# A nanobody against a Uma2 family endonuclease

The starting design is a nanobody (VHH) that sets all three CDRs against a surface made largely of loops on its target, a Uma2 family endonuclease from Pseudomonadota. All structures and outcomes here are computed predictions, plausible but untested by experiment.

Target: MSTSALLEPSATPALAVQPTIPTRHRWSVSEFQRMGETGFFDPESRLELIEGELFEMAPIGTFHASIVDILNRQFGRALEDSALVRIQNPIVLGGHTEPQPDLTLLRVRSYFEEHPHAEDVLLLVEVSDSTVQYDREIKLPLYARHAIPEVWLVIVPQRCIEVYRIPQPEYGDYQTRLHAREGVLAPVLLPRVEIRLDELFIY

Starting design: QVQLVESGGGLVQAEGSLRLSCLVSGDTFRLYTLGWYRQAPGKQREFVARIYVNGDTDYADSVRGRFTISKDNSKKTLYLQMGSLQPEDTAVYYCRLAYAIEYWGQGTQVTVSS

Folding the sequences together gives this model.
């Protein structure tokens, strides 16, 4: 139980001009990309821009990397020409967010001139080992607010995929949540692209 | 099915203004990234303006400061307010919607006379 001093700032009775209070700068994607292009960031750093703030990600562990490798192989076999696979490369979500999802399936087009935007994403996969709380509490609502159509959180310690479908951008969540531990899983937008979970969770 | 109906094009004098509209059918308007593109005769289609789901906007350098993109979710309508029009802005303007799959309108002609 905490009782602070009761004094609230008194308002002056005249129409006083409020002093300017310093605010945190919200970095834009353009600013972030420019800093990267000029060599400002340590090339060994894994940085994401999330709603104007820079986040430094932890190094990738061997279970995380192996799961990404297996997913890449299974998607590569199943996709043919229906989508492109991106591995740990940026996407742009509006003017102030550029995350690096572990894997995305993208609509087929050229990306030489710009990174993919939310509109290009058919499926987004995050592999969570030690970062499960961050992925559920920060990344998932972020993806929902940007209408990413389907997100898979691969929960390495639990050997399951949490599947999120039907984004509700106004609420920052997904209408549908499923758990997949065995059998076959496919994205809603790519129903013939099947991932076999017994070939993914081999540990 | 998603249908797009563009309107508001026409002939206007240099330095004039026009407002383009794109009425969208369907229940998922709020999920689209929305944009305007244009194509002048003999040229490739080029980006003009984009509005993201969260309301952020992006503009081609050639129109920044002169054009304003906006949307009205209740009316399911995308807008492009075009000001300080120049003859170089003459083109067919297309409404574009994207949510994993993209949809294009039929286009509306804008002609700016000097």
């Amino acid at each position: 139980m905490s009782t602070s001093a009761l004094l609230e700032p008194s308002a002056t009775p005249a129409l006083a001009v409020q002093p300017t209070i310093p605010t945190r700068h919200r970095w834009s994607v353009s600013e972030f990309q420019r800093m990267g292009e000029t060599g400002f960031f340590d090339p060994e750093s894994r940085l994401e821009l999330i709603e104007g703030e820079l986040f430094e990600m932890a190094p990738i562990g061997t279970f995380h990397a192996s799961i990404v490798d297996i997913l890449n192989r299974q998607f590569g076999r199943a996709l043919e020409d229906s989508a492109l696979v991106r591995i740990q490369n940026p996407i742009v979500l509006g003017g102030h967010t550029e995350p690096q999802p572990d894997l995305t399936l993208l609509r087929v087009r050229s990306y030489f001139e710009e990174h993919p935007h939310a509109e290009d994403v058919l499926l987004l996969v995050e592999v969570s080992d030690s970062t499960v709380q961050y992925d559920r509490e920060i990344k998932l609502p972020l993806y929902a607010r940007h209408a990413i159509p389907e997100v898979w959180l691969v929960i390495v310690p639990q050997r399951c995929i949490e599947v999120y479908r039907i984004p509700q951008p106004e609420y920052g969540d997904y209408q549908t949540r499923l758990h997949a531990r065995e059998g076959v899983l496919a994205p809603v937008l790519l129903p013939r692209v099947e991932i076999r979970l017994d070939e993914l969770f081999i540990y | 099915q998603v249908q797009l109906v563009e309107s508001g094009g026409g002939l206007v004098q240099a330095e004039g203004s026009l407002r383009l509209s794109c009425l969208v059918s369907g229940d998922t308007f709020r999920l689209y990234t929305l944009g305007w593109y244009r194509q002048a005769p003999g040229k490739q289609r080029e980006f003009v303006a984009r509005i993201y789901v969260n309301g952020d906007t992006d503009y081609a350098d050639s129109v920044r400061g002169r054009f304003t993109i906006s949307k009205d979710n209740s009316k399911k309508t995308l807008y492009l307010q075009m000001g300080s029009l120049q003859p170089e802005d003459t083109a067919v303007y297309y409404c574009r919607l994207a949510y994993a799959i993209e949809y294009w309108g039929q286009g509306t002609q804008v002609t700016v006379s000097s």

Numbering is sequential along each chain and follows no antibody scheme. In CDR1, R30 pairs with target E170, and L31 rests on target A147 and P169. CDR2 reaches from those two residues to target H146, G94, G95 and H117. CDR3 gathers around target E119, extending to target R107 and P149.

## Trial 1: D56N

D56N makes a far poorer predicted binder. In the incumbent, the best design so far, D56 of CDR2 lies against target G94 and G95 and hydrogen-bonds to the G95 backbone. The variant cannot be placed reliably. Asparagine is nearly the same size, so the charge or the second acceptor oxygen probably matters.

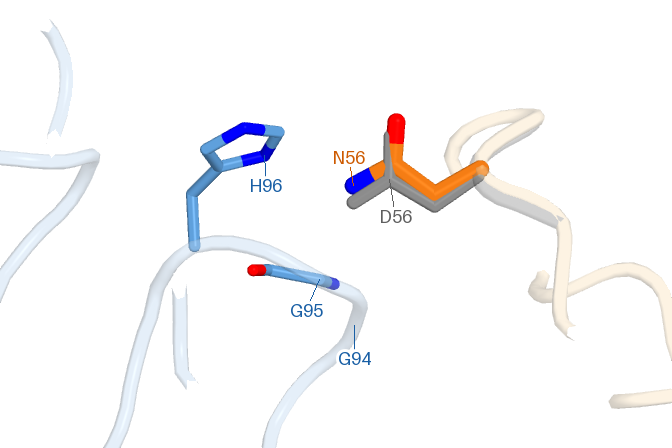
D56N laid onto the earlier pose near target G94, G95 and H96, with the old side chain gray, the new one orange and target residues blue. The close-ups each come from a single predicted structure, whose polar contacts are dashed; the text follows the consensus of the predictions, so the two can differ.

## Trial 2: A100N

With A100N, the design ranks lower. Binder A100, in CDR3, forms a backbone-to-backbone hydrogen bond with target E119. Asparagine could in principle keep that bond, so its polar amide may simply suit the surroundings poorly, though the variant's pose is too uncertain to tell.

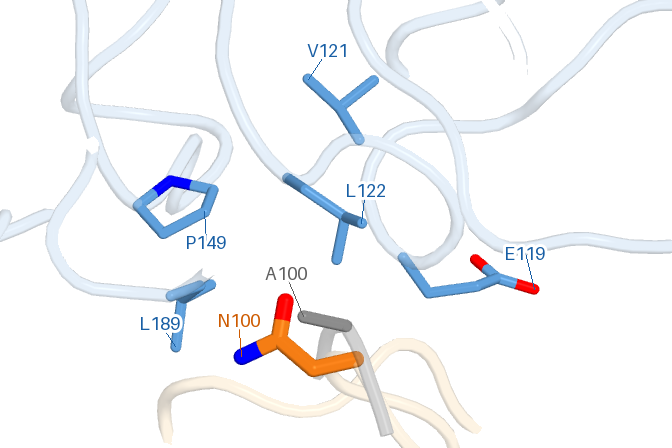
A100N beside target E119, V121, L122, P149 and L189.

## Trial 3: E102W

E102W is computed to be unfavorable. It trades the CDR3 salt bridge to target R107 for a bulky, neutral ring, and no dependable binding mode emerges. Losing the charge pair is a likely cause.

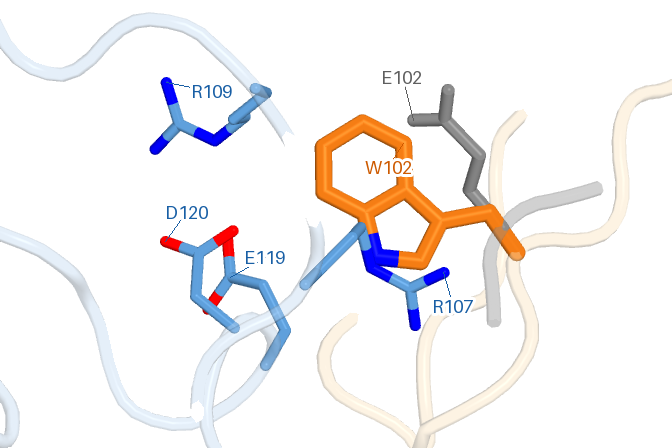
E102W with target R107, R109, E119 and D120.

## Trial 4: Y52S

The modelled interface deteriorates sharply with Y52S. The CDR2 tyrosine lies against target G94 and H117 and hydrogen-bonds to the latter. Serine retains a hydroxyl but lacks the ring's reach and surface, which may be why the variant finds no clear position.

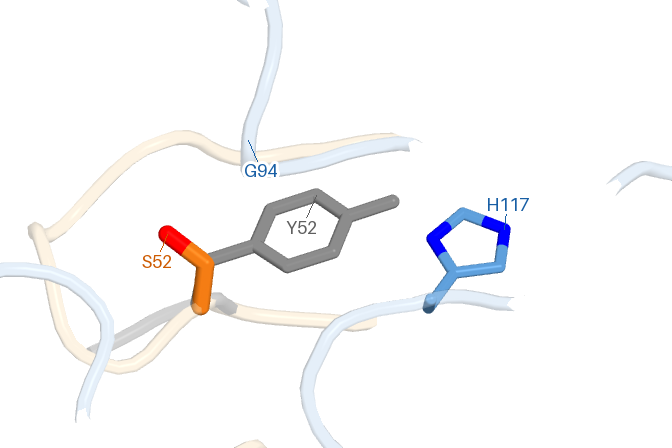
Y52S superimposed on the earlier pose, with target G94 and H117.

## Trial 5: T33K+R96K

T33K+R96K ranks far lower. In the incumbent, binder T33 touches target E119, while binder R96 forms a salt bridge with it. Two lysines might seem to suit a glutamate, yet the docking becomes uncertain. Crowding at 33 or loss of arginine's geometry at 96 could be responsible, and this trial cannot separate them.

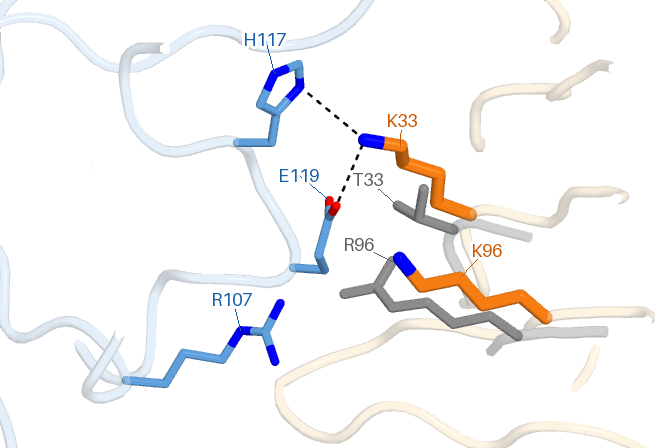
T33K+R96K near target R107, H117 and E119.

## Trial 6: D56E+Y99G

D56E+Y99G is computed to be strongly unfavorable. One mutation lengthens the acid that meets the target G95 backbone. The other removes the CDR3 ring resting on target A147 and P149 and adds flexibility. Either could account for the lack of a trustworthy pose.

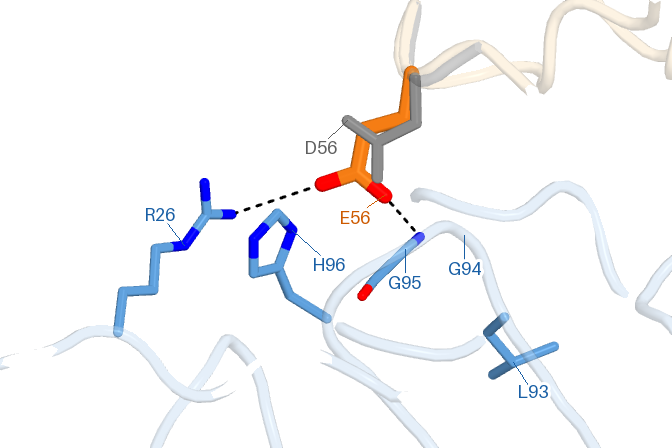
D56E among target R26, L93, G94, G95 and H96.

## Trial 7: Y52F

Y52F gives a better predicted binder and becomes the incumbent. Phenylalanine keeps the packing against target G94 and H117 while giving up the hydrogen bond to H117. Together with the serine result, this suggests that the ring does the useful work and the hydroxyl is dispensable.

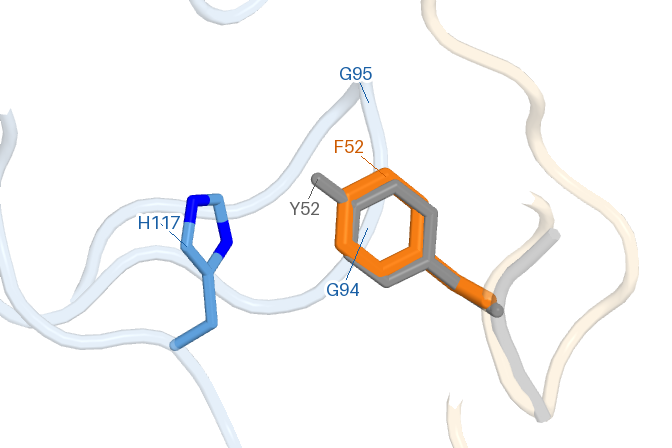
Y52F next to target G94, G95 and H117.

## Trial 8: V53F

Adding V53F drops the design far below the new incumbent. Binder V53, in CDR2, nestles against target A147 and P169, whereas the variant has no reliable placement. Both side chains are hydrophobic, so the likely difficulty is fitting a ring into a space suited to valine.

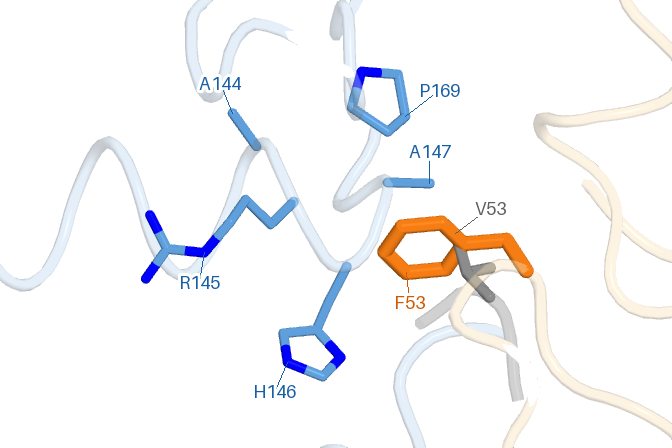
V53F with target A144, R145, H146, A147 and P169.

## Trial 9: R96S

R96S yields a much poorer predicted binder. Serine relieves the binder of a positive charge close to target R107, but also forfeits the salt bridge to target E119, and the complex becomes ill-defined. The bridge appears to be worth more than any repulsion costs.

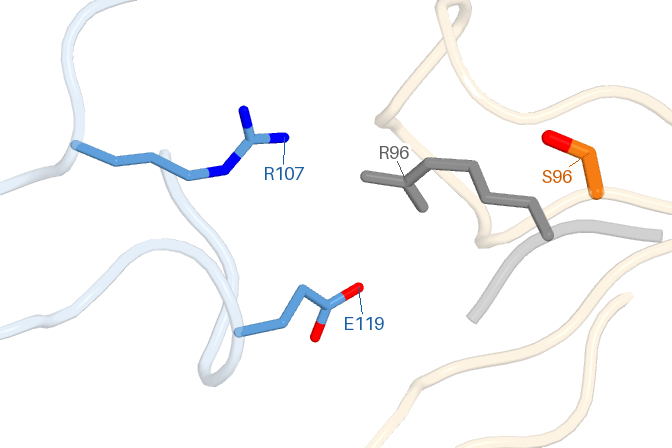
R96S alongside target R107 and E119.

## Trial 10: A100P

Under A100P, the modelled interface deteriorates severely. Proline has no backbone NH and restricts the loop's shape, either of which could break the main-chain hydrogen bond to target E119. This remains an inference, because the variant's contacts cannot be read with confidence.

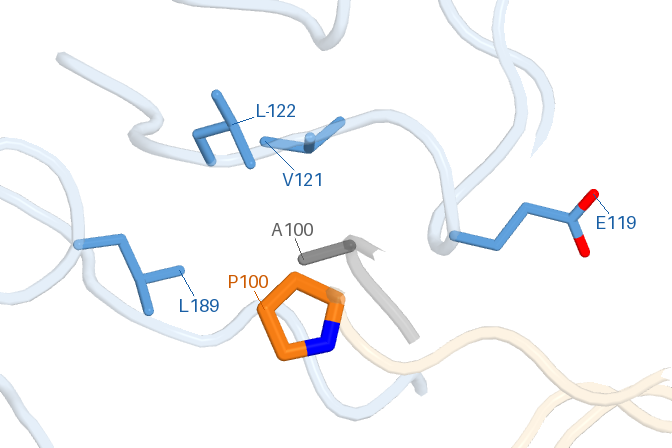
A100P near target E119, V121, L122 and L189.

## Trial 11: N54D

N54D ranks far lower. Binder N54, in CDR2, leans on target H146, and the similarly sized aspartate leaves the pose unresolved. That contact does not explain so large a drop, although partly burying a new charge may be costly.

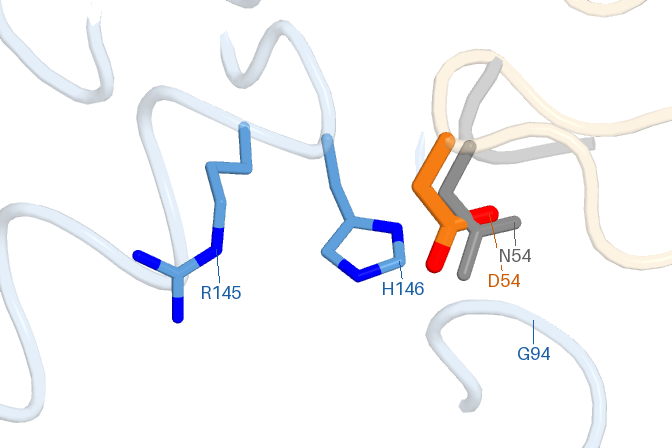
N54D beside target G94, R145 and H146.

## Trial 12: A100V

The modelled interface improves with A100V, which is carried forward with Y52F. Valine preserves the backbone bond to target E119 and reaches target L122 and L189. Neighboring binder Y99 also gains a hydrogen bond to the target A147 backbone. A nonpolar side chain on an ordinary backbone seems to suit this site, consistent with the losses for asparagine and proline.

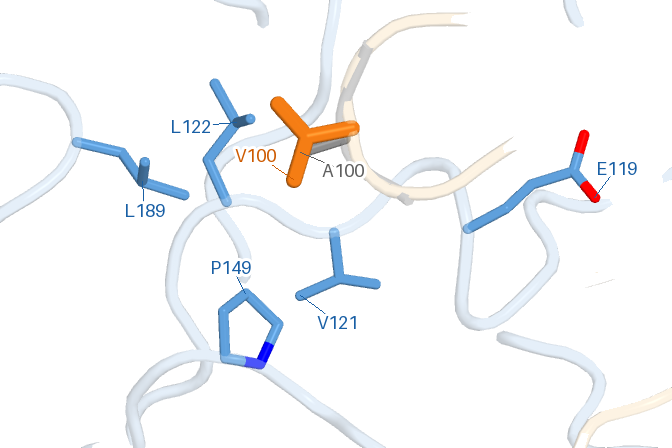
A100V among target E119, V121, L122, P149 and L189.

## Trial 13: D56R+Y99D

D56R+Y99D is a far poorer predicted binder. Arginine reverses the charge of binder D56, which now hydrogen-bonds to target H96 as well as G95. Aspartate replaces the ring that covers target A147 and P149 and bonds to the A147 backbone. No convincing pose results, and the loss cannot be assigned to either mutation alone.

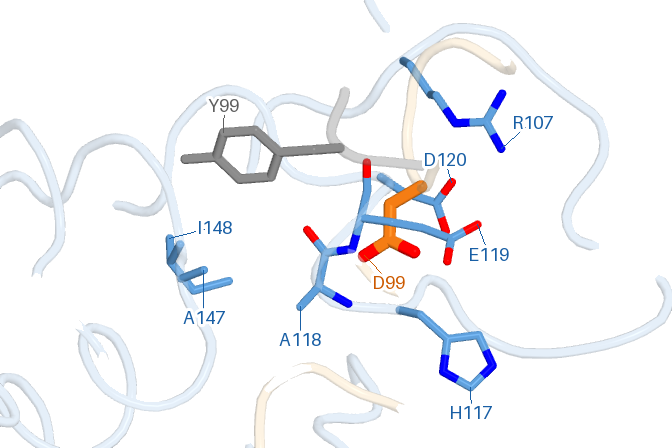
Y99D laid onto the earlier pose, with target residues including R107, E119, A147 and I148.

## Trial 14: E102D

E102D is computed to be favorable and joins the incumbent. The shorter acid keeps the salt bridge to target R107, and the backbone of binder V100 gains a hydrogen bond to that arginine. Aspartate may hold R107 in a better position while supplying the charge that tryptophan lacks.

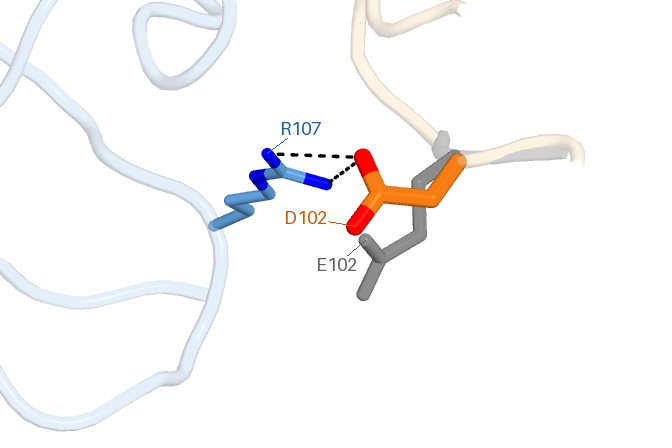
E102D with target R107.

## Trial 15: T28N+Y99W

T28N+Y99W ranks higher, and both mutations are kept. Position 28, in CDR1, has no consistent contact with the target before or after. Binder W99 retains the hydrogen bond to the target A147 backbone, and its packing shifts from target A147 and P149 to P149 and P167. The bond between binder V100 and target R107 disappears. The larger ring could explain the gain, but neither mutation is tested alone.

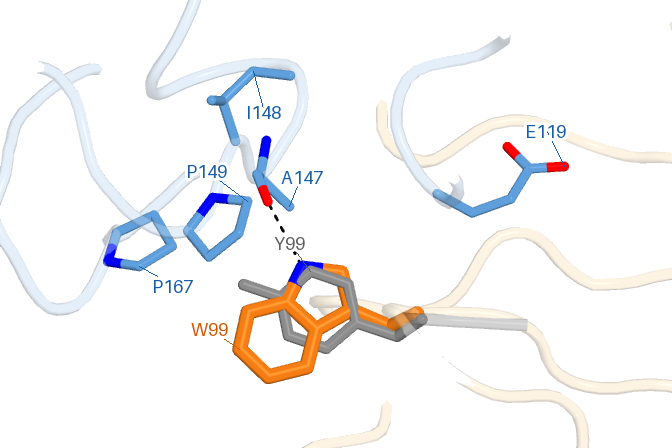
Y99W near target E119, A147, I148, P149 and P167.

## The best design

The best design carries T28N+Y52F+Y99W+A100V+E102D. It ranks far above the start, and its interface is predicted with confidence. Binder R50 now pairs with target E114 instead of bonding to H117, and the original salt bridge from binder R30 to target E170 is absent.

Final design: QVQLVESGGGLVQAEGSLRLSCLVSGDNFRLYTLGWYRQAPGKQREFVARIFVNGDTDYADSVRGRFTISKDNSKKTLYLQMGSLQPEDTAVYYCRLAWVIDYWGQGTQVTVSS

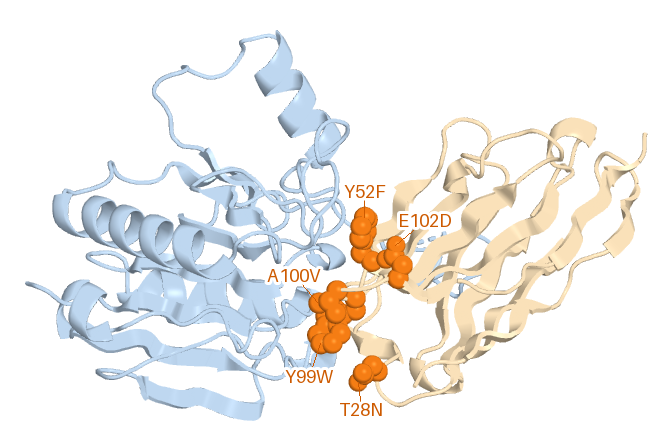
The final complex, with the target pale blue, the binder pale orange and side chains that differ from the start as orange spheres.

## What this target wants from a binder

The predictions favor a CDR3 anchored on target E119 through the R96 salt bridge and the backbone at binder position 100, supported by T33 from CDR1. Position 100 does best with a compact hydrophobic side chain that reaches target L122 and L189, and position 102 with a short acid facing target R107. At binder position 99, an aromatic residue able to donate a hydrogen bond to target A147 looks preferable, though all the evidence comes from paired mutations.

In CDR2, the predictions favor phenylalanine at 52 against target G94 and H117, a small hydrophobic residue at 53, neutral asparagine at 54, and aspartate at 56 against target G95 and H96.

They disfavor removing the charge at binder position 56, 96 or 102, adding a negative charge at 54, losing the ring at 52, introducing one at 53, or placing proline or a polar amide at 100. The computed gains keep each interface position's chemical character while adjusting its fit.